# Nanobody mutations against a blue copper domain protein

The target was a blue (type 1) copper domain-containing protein from Nitrososphaerota.

Target sequence: MKQTIKENTVDIVGIESPFFSPNIINVLPRQTITFDNIDGNQHTITSVKAGTIEPDGKFDSKLLAPGKKFEITLNEKGTYEYFCAVHPPMRGKIIIS

Starting nanobody, numbered sequentially along the chain: EVQLVESGGGLVQAGDSLRLSCTASGRTSSIHIVAWFRQAPGKEREFVSVIVLVIRSTDYADSVRGRFSISADSAKNTVYLQMNSLKPEDTAVYYCAVIVNYRYVNLYDEKDYDHWGQGTQVTVSS

The two are predicted to dock like this:
């Protein structure tokens, strides 16, 4: 029995690096990825073009209140970068492989 | 510096609609979050609505959800608050406020907003 680790979950922690825990997550295609806002402030999970803060439209949670979750699945293998549009220095990656 | 001017307030009847405008001038390219707050007589100023401009994501206080709608026209440096089905409880001075600079903020907290307009009065009679 696996202990304590939530599979395919990213906690939005918000205050200091890494901002997301984990800030890089590896997930198989079509498996659900859960973002859990455990911070006291509002955040977004907004996909961006690699190396930028320009939204690319692949996913966007919109505003996600404290205690709320956002779930996605991604079918194509690759690296997906995202940020919080409220707090642009907050960035993370999803690797589908 | 950023300056904000609200307009569109007035006296209306319960059930009516009004559209408020918040027009920005100065260093407008630094604005990334715009919100509306309101202050009723004898009460603390309270959050009404917010828009995160780059993704046009919005949120609302529960008391106005479904009746109010926030939107932006970037070409005019203007954010709107469409207020439908107005109630006497909506009577207040309405302020627009903005966040510039990328820092850790709470969107519902007036203390985290950098620049404020002077307000526009909305009065809803029964």
């Amino acid at each position: 029995m696996k202990q304590t680790i939530k599979e395919n979950t990213v906690d939005i922690v918000g205050i200091e690096s890494p901002f997301f825990s984990p800030n890089i997550i590896n997930v198989l295609p079509r498996q659900t990825i859960t973002f859990d806002n455990i911070d006291g402030n509002q955040h977004t999970i907004t996909s961006v073009k690699a190396g930028t803060i320009e939204p690319d439209g692949k996913f966007d949670s919109k505003l996600l209140a404290p205690g709320k979750k956002f779930e996605i699945t991604l079918n194509e293998k690759g690296t997906y970068e995202y940020f919080c549009a409220v707090h642009p220095p907050m960035r993370g990656k999803i690797i589908i492989s | 510096e950023v300056q904000l001017v609200e307009s569109g307030g007035g006296l209306v009847q319960a059930g009516d609609s009004l559209r408020l405008s918040c027009t920005a001038s100065g260093r407008t390219s630094s604005i990334h979050i715009v919100a509306w707050f309101r202050q009723a007589p004898g009460k603390e100023r309270e959050f009404v609505s917010v828009i995160v401009l780059v993704i046009r994501s919005t949120d609302y206080a529960d008391s106005v959800r479904g009746r109010f709608s926030i939107s932006a026209d970037s070409a005019k440096n203007t954010v709107y608050l469409q207020m439908n089905s107005l109630k006497p409880e909506d009577t207040a001075v309405y302020y627009c406020a903005v966040i510039v600079n990328y820092r850790y903020v709470n969107l519902y907290d007036e203390k985290d907003y950098d620049h404020w307009g002077q307000g526009t009065q909305v009065t809803v009679s029964s």

All structures and mutation effects were computational predictions rather than measurements.

## I55Y and N106L

Binder I55, in CDR2, rested against target T44 and A85, while N106, in CDR3, hydrogen-bonded to target N41 and Q42. Modeling suggested that I55Y with N106L greatly loosened binding relative to the starting design, which remained the parent. No reliable pose emerged to explain the loss.

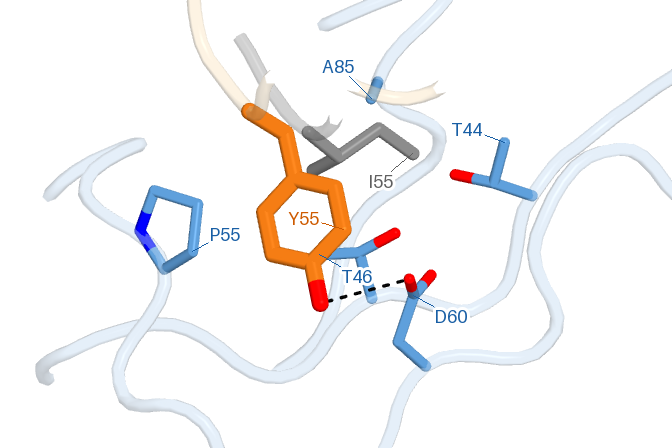
I55Y, with the old side chain gray, the new one orange, and target residues including T44 and A85 blue. Each close-up shows one of several predicted models, with close polar atoms joined by dashes; the text counts only contacts that most of the models share.

## V54L, Y102F, Y104P and Y108D

Binder V54 touched target P55, Y102 met target P88 and P89, and Y108 met target Q42. Binder Y104 lay against target G14 and I15 and hydrogen-bonded to D39 and N41. This candidate was predicted to be a much worse binder. Its placement was uncertain, and no single mutation could be blamed.

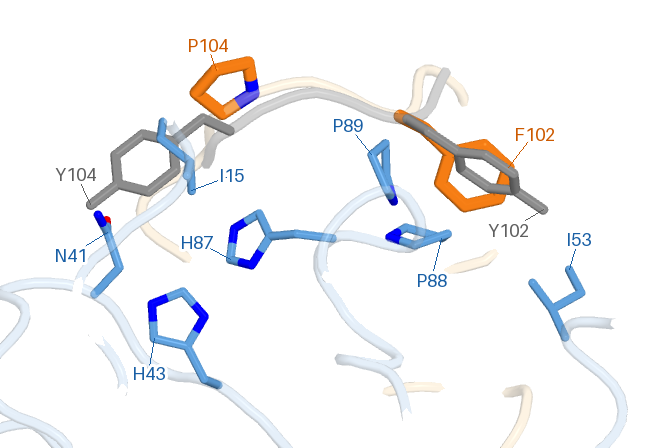
Y104P and Y102F near target I15, N41, P88 and P89.

## Y108E

Binder Y108 leaned on target Q42. Bearing Y108E, the nanobody was expected to bind about as strongly, and the parent was kept. Glutamate only grazed Q42, and binder N106 and L107 lost their hydrogen bonds to it, suggesting that these contacts contributed little.

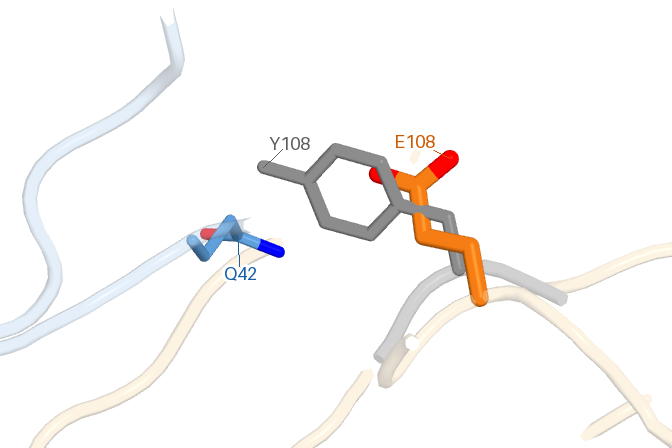
Y108E beside target Q42.

## I55V and Y104H

Binder I55 contacted target T44 and A85, and Y104 spanned target G14, I15, D39 and N41. The pair of mutations was flagged as probably binding far more loosely than the parent. No dependable pose was found, though both smaller side chains may have left space unfilled.

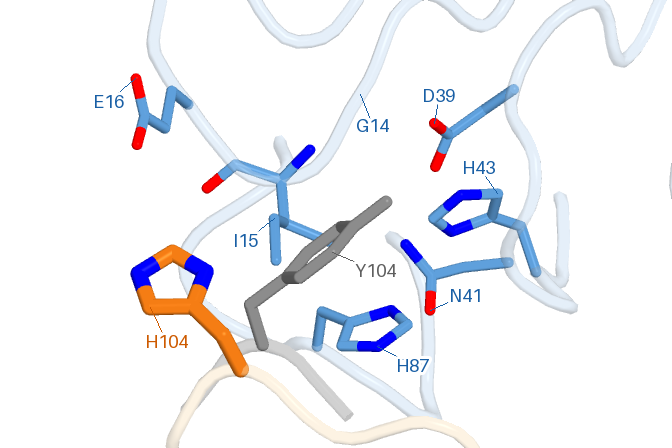
Y104H among target G14, I15, D39 and N41.

## V52E and Y108H

Binder V52, in CDR2, sat against target L63 and A85, and Y108 against target Q42. The predicted effect of V52E with Y108H was to weaken binding greatly. The geometry was unresolved. A charge on that nonpolar patch might have been costly, but V52E was never tested alone.

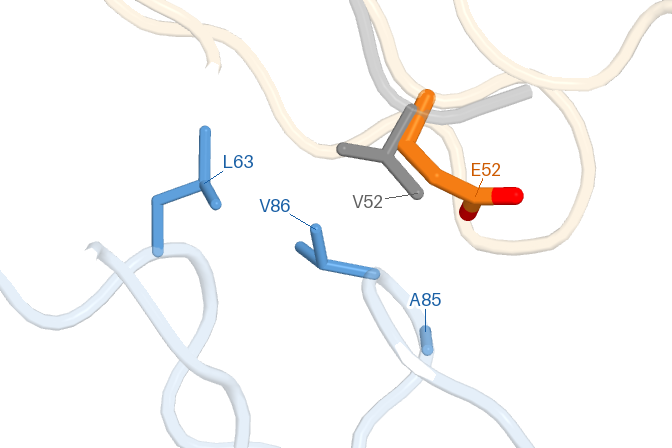
V52E laid onto the parent's pose, with target L63, A85 and V86.

## Y104P

Binder Y104 covered target G14 and I15 and hydrogen-bonded to D39 and N41. The modeled complex suggested that Y104P loosened binding sharply. Proline retained only the I15 contact, and binder N106 lost its hydrogen bond to target N41. Proline probably lacked the necessary reach and polar tip, and may also have distorted the loop.

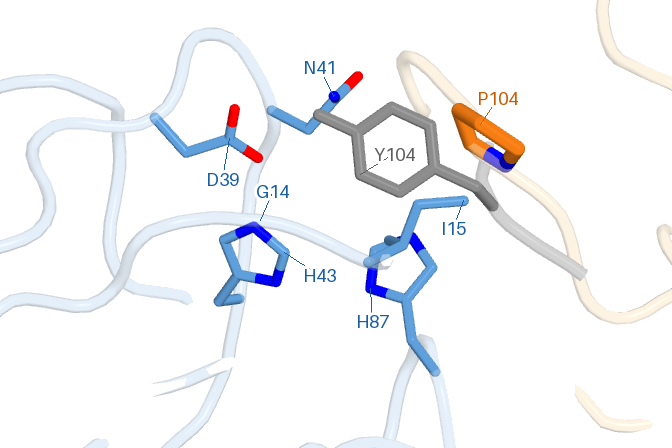
Y104P with target G14, I15, D39 and N41.

## H32R and Y102F

Binder H32, in CDR1, scarcely reached target V86, while Y102 lay on target P88 and P89. Bearing H32R and Y102F, the candidate was predicted to bind far more strongly and became the parent.

R32 hydrogen-bonded to the backbone of target A85 and V86 and rested on P88, while F102 kept both proline contacts. Arginine's length and hydrogen-bond donors suit backbone carbonyls, a plausible source of the gain, although the mutations were not separated.

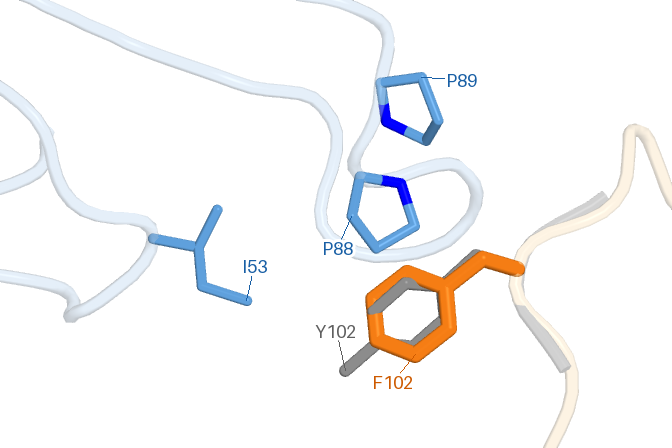
Y102F beside target I53, P88 and P89.

## R32G and Y104Q

Binder R32 held the backbone of target A85 and V86, and Y104 hydrogen-bonded to target D39 and N41. This candidate was flagged as probably a much looser binder than the new parent. Glycine made no lasting contact, glutamine kept only target I15, and binder V105 and N106 lost hydrogen bonds to target N41. Either site could have accounted for the decline.

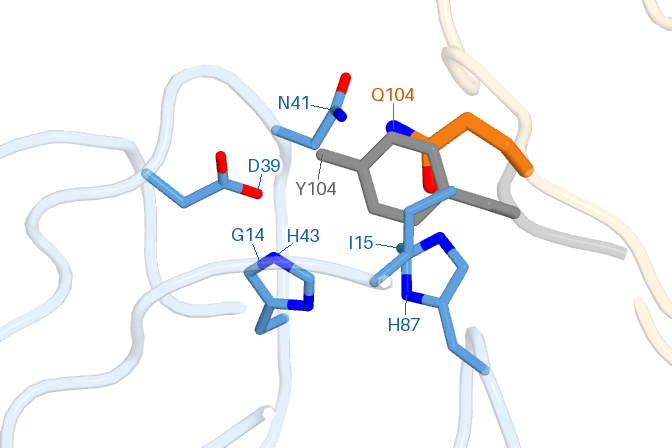
Y104Q near target I15, D39 and N41.

## S57F, T58S, F102I and Y104F

In CDR2, S57 touched target K62 and hydrogen-bonded to the backbone of L63, which binder T58 brushed. Binder F102 covered target P88 and P89, and Y104 bonded to target D39 and N41. Together, the mutations were computed to weaken binding severely. Without a trustworthy pose, crowding at position 57 and loss of the Y104 hydroxyl remained only possible causes.

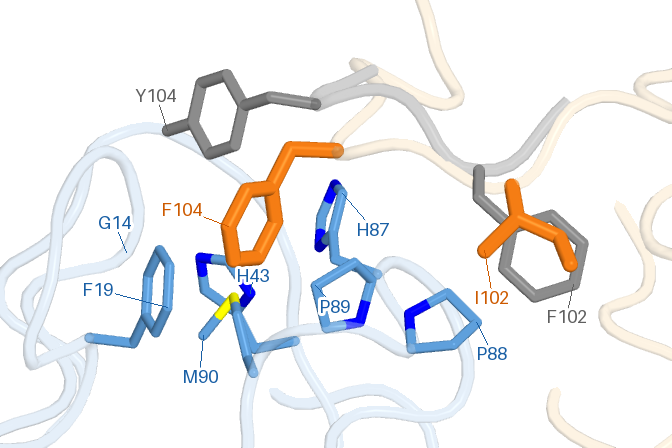
Y104F and F102I laid onto the parent's pose, near target G14, H87, P88 and P89.

## Y104G

Binder Y104 engaged target G14, I15, D39 and N41. The model indicated that Y104G left binding far looser than the parent's. Glycine merely skimmed target I15 and H87, and binder V105 and N106 lost their hydrogen bonds to target N41. The tyrosine probably both gripped the target and positioned its neighbors.

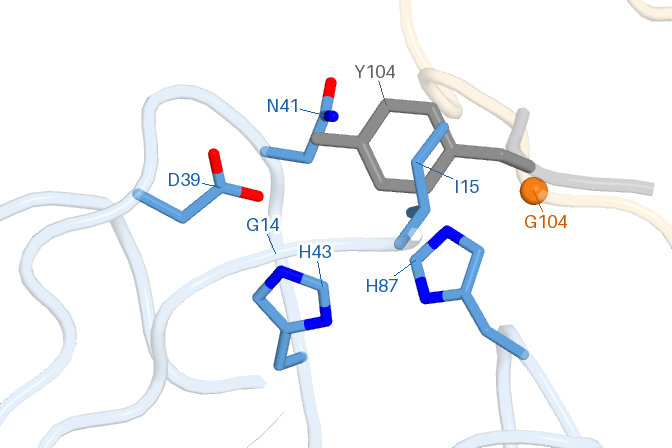
Y104G with target I15, D39, N41 and H87.

## N106K

Binder N106 lay against target N41 and hydrogen-bonded to it. N106K gave a better predicted binder and was carried forward. Lysine hardly touched N41, binder Y104 lost its bond to that residue, and binder L107 left target Q42. Binder F102 gained contact with target I53, so the loop may have settled differently, but the contacts did not readily explain the improvement.

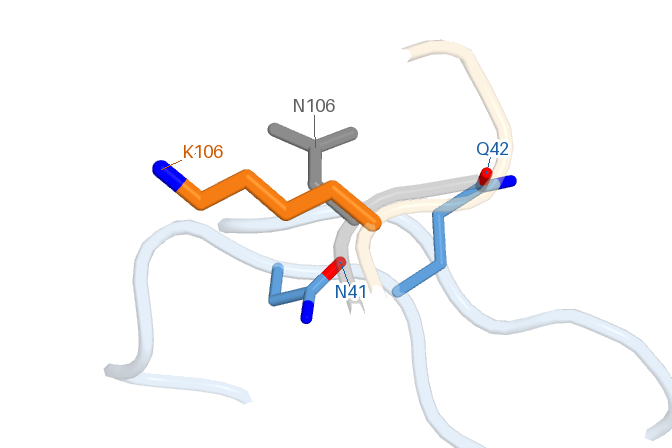
N106K beside target N41 and Q42.

## V54L, S57A, F102A and Y108R

Binder V54 touched target P55, and S57 hydrogen-bonded to the target L63 backbone. Binder F102 met target I53, P88 and P89, and Y108 met target Q42. With all four mutations, the candidate was expected to bind more strongly and became the parent.

L54 reached target F83 as well as P55, and A57 nestled against target K62 and L63 without the hydrogen bond. A102 kept only target P88, R108 grazed target Q42, and binder V52 lost target L63. Better nonpolar packing by CDR2 may have outweighed the losses, though no mutation was isolated.

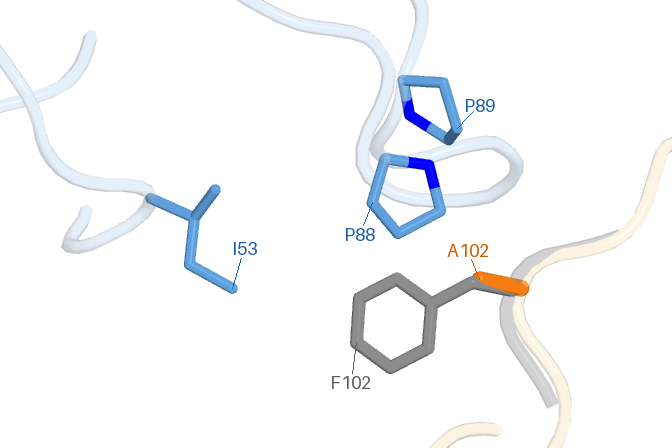
F102A near target I53, P88 and P89.

## R32M, I55W, A102W and Y104A

Binder R32 bonded to target A85 and V86, I55 contacted target T44, K62 and A85, A102 touched target P88, and Y104 bonded to target D39. The combination was flagged as probably binding far more weakly than the parent. It could not be placed reliably, so lost hydrogen bonds and oversized tryptophans were both conceivable explanations.

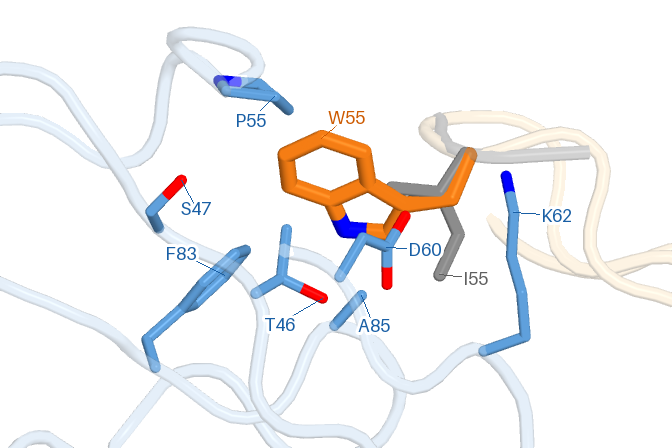
I55W laid onto the parent's pose, near target T46, K62, F83 and A85.

## R32K, L54R, R103Q and K106R

Binder R32 engaged target A85, V86 and P88, and L54 lay on target P55 and F83. Binder R103 and K106 only brushed target H87 and N41, respectively. The computed effect of these mutations was a large weakening of binding.

K32 held no stable contact, and binder I33, V52 and A102 lost target V86, A85 and P88, respectively. R54 hydrogen-bonded to the target I53 backbone, R106 bonded to target N41, Q103 met target P89, and V52 regained target L63. These gains apparently could not replace the hold on the target's A85–P88 loop.

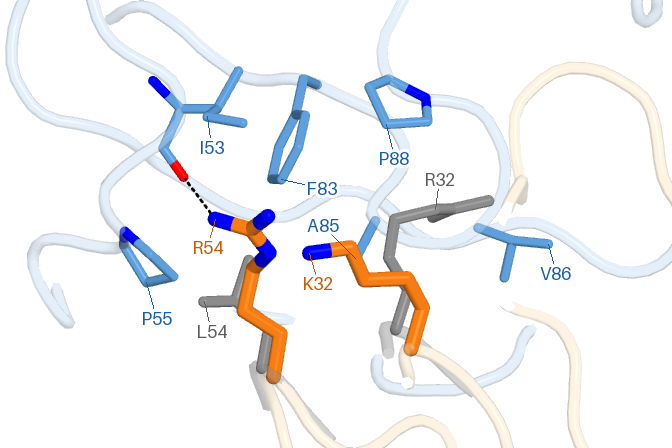
L54R and R32K with target I53, P55, F83, A85 and V86.

## R32G, I33P, Y104R and R108W

Binder R32 and I33 both contacted target V86, Y104 bonded to target D39, and R108 skimmed target Q42. The modeled complex suggested that these mutations loosened binding greatly. Neither G32 nor P33 maintained contact, and binder V105 lost its bond to target N41. R104 touched target I15 and formed a salt bridge with E16, and W108 rested on target Q42, probably too little compensation.

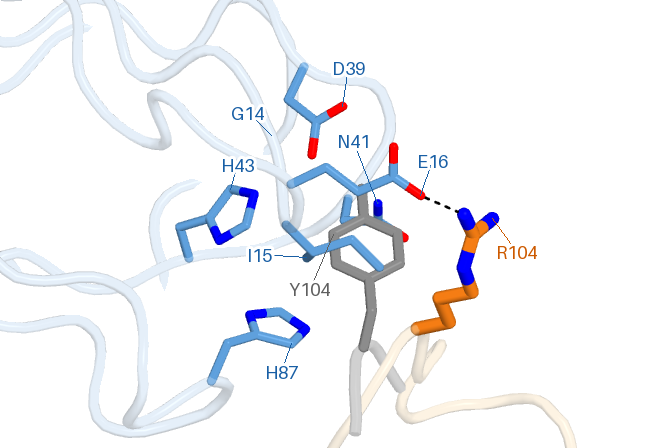
Y104R among target I15, E16, D39 and N41.

## I55Y

Binder I55 fitted against target T44 and A85, and its backbone hydrogen-bonded to target K62. I55Y alone gave a far worse predicted binder, so the parent stayed. No credible pose showed why, although a rigid aromatic ring may not have fitted the space that suited isoleucine.

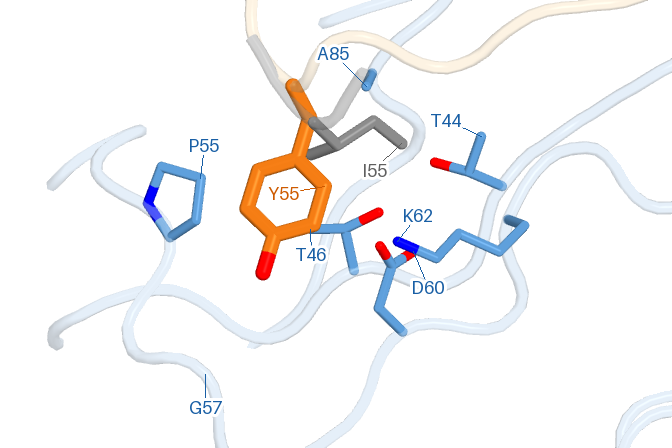
I55Y near target T44, T46, K62 and A85.

## The resulting design

The best design carried H32R, V54L, S57A, Y102A, N106K and Y108R. Its interface was confidently modeled, and its predicted binding was far stronger than the starting nanobody's.

Final sequence: EVQLVESGGGLVQAGDSLRLSCTASGRTSSIRIVAWFRQAPGKEREFVSVIVLLIRATDYADSVRGRFSISADSAKNTVYLQMNSLKPEDTAVYYCAVIVNARYVKLRDEKDYDHWGQGTQVTVSS

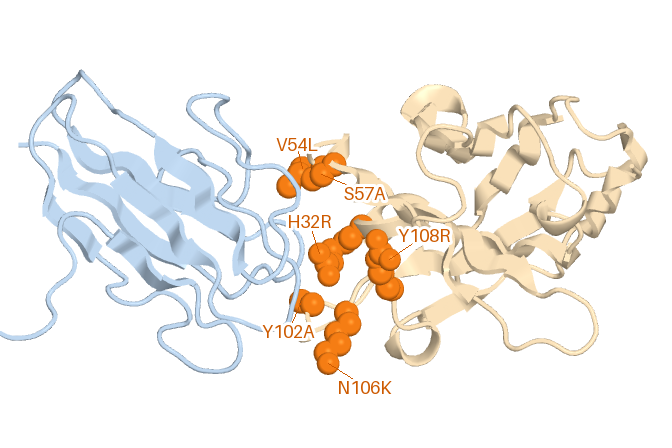
The whole final complex, with the target pale blue, the binder pale orange, and side chains that differ from the start as orange spheres.

## What the predictions favored

The predictions favored tyrosine at binder position 104, with its ring against target G14, I15, N41 and H87 and a hydrogen bond to D39. They also favored arginine at 32, reaching the target A85 and V86 backbone, and isoleucine at 55, against target T44 and A85. Every candidate replacing one of these fared far worse, though R32 was never changed alone.

Around them, the preferred binder had aliphatic side chains at I33, V52, L54, A57 and L107, with hydrogen bonds from the V105 backbone to target N41 and H87 and from D59 to target Q42. Lysine was favored over asparagine at 106, and neither 102 nor 108 needed an aromatic ring.

The clearest things to avoid were proline or glycine at 104 and tyrosine at 55. Combined mutations also argued, less firmly, against shortening R32 or placing a negative charge at 52.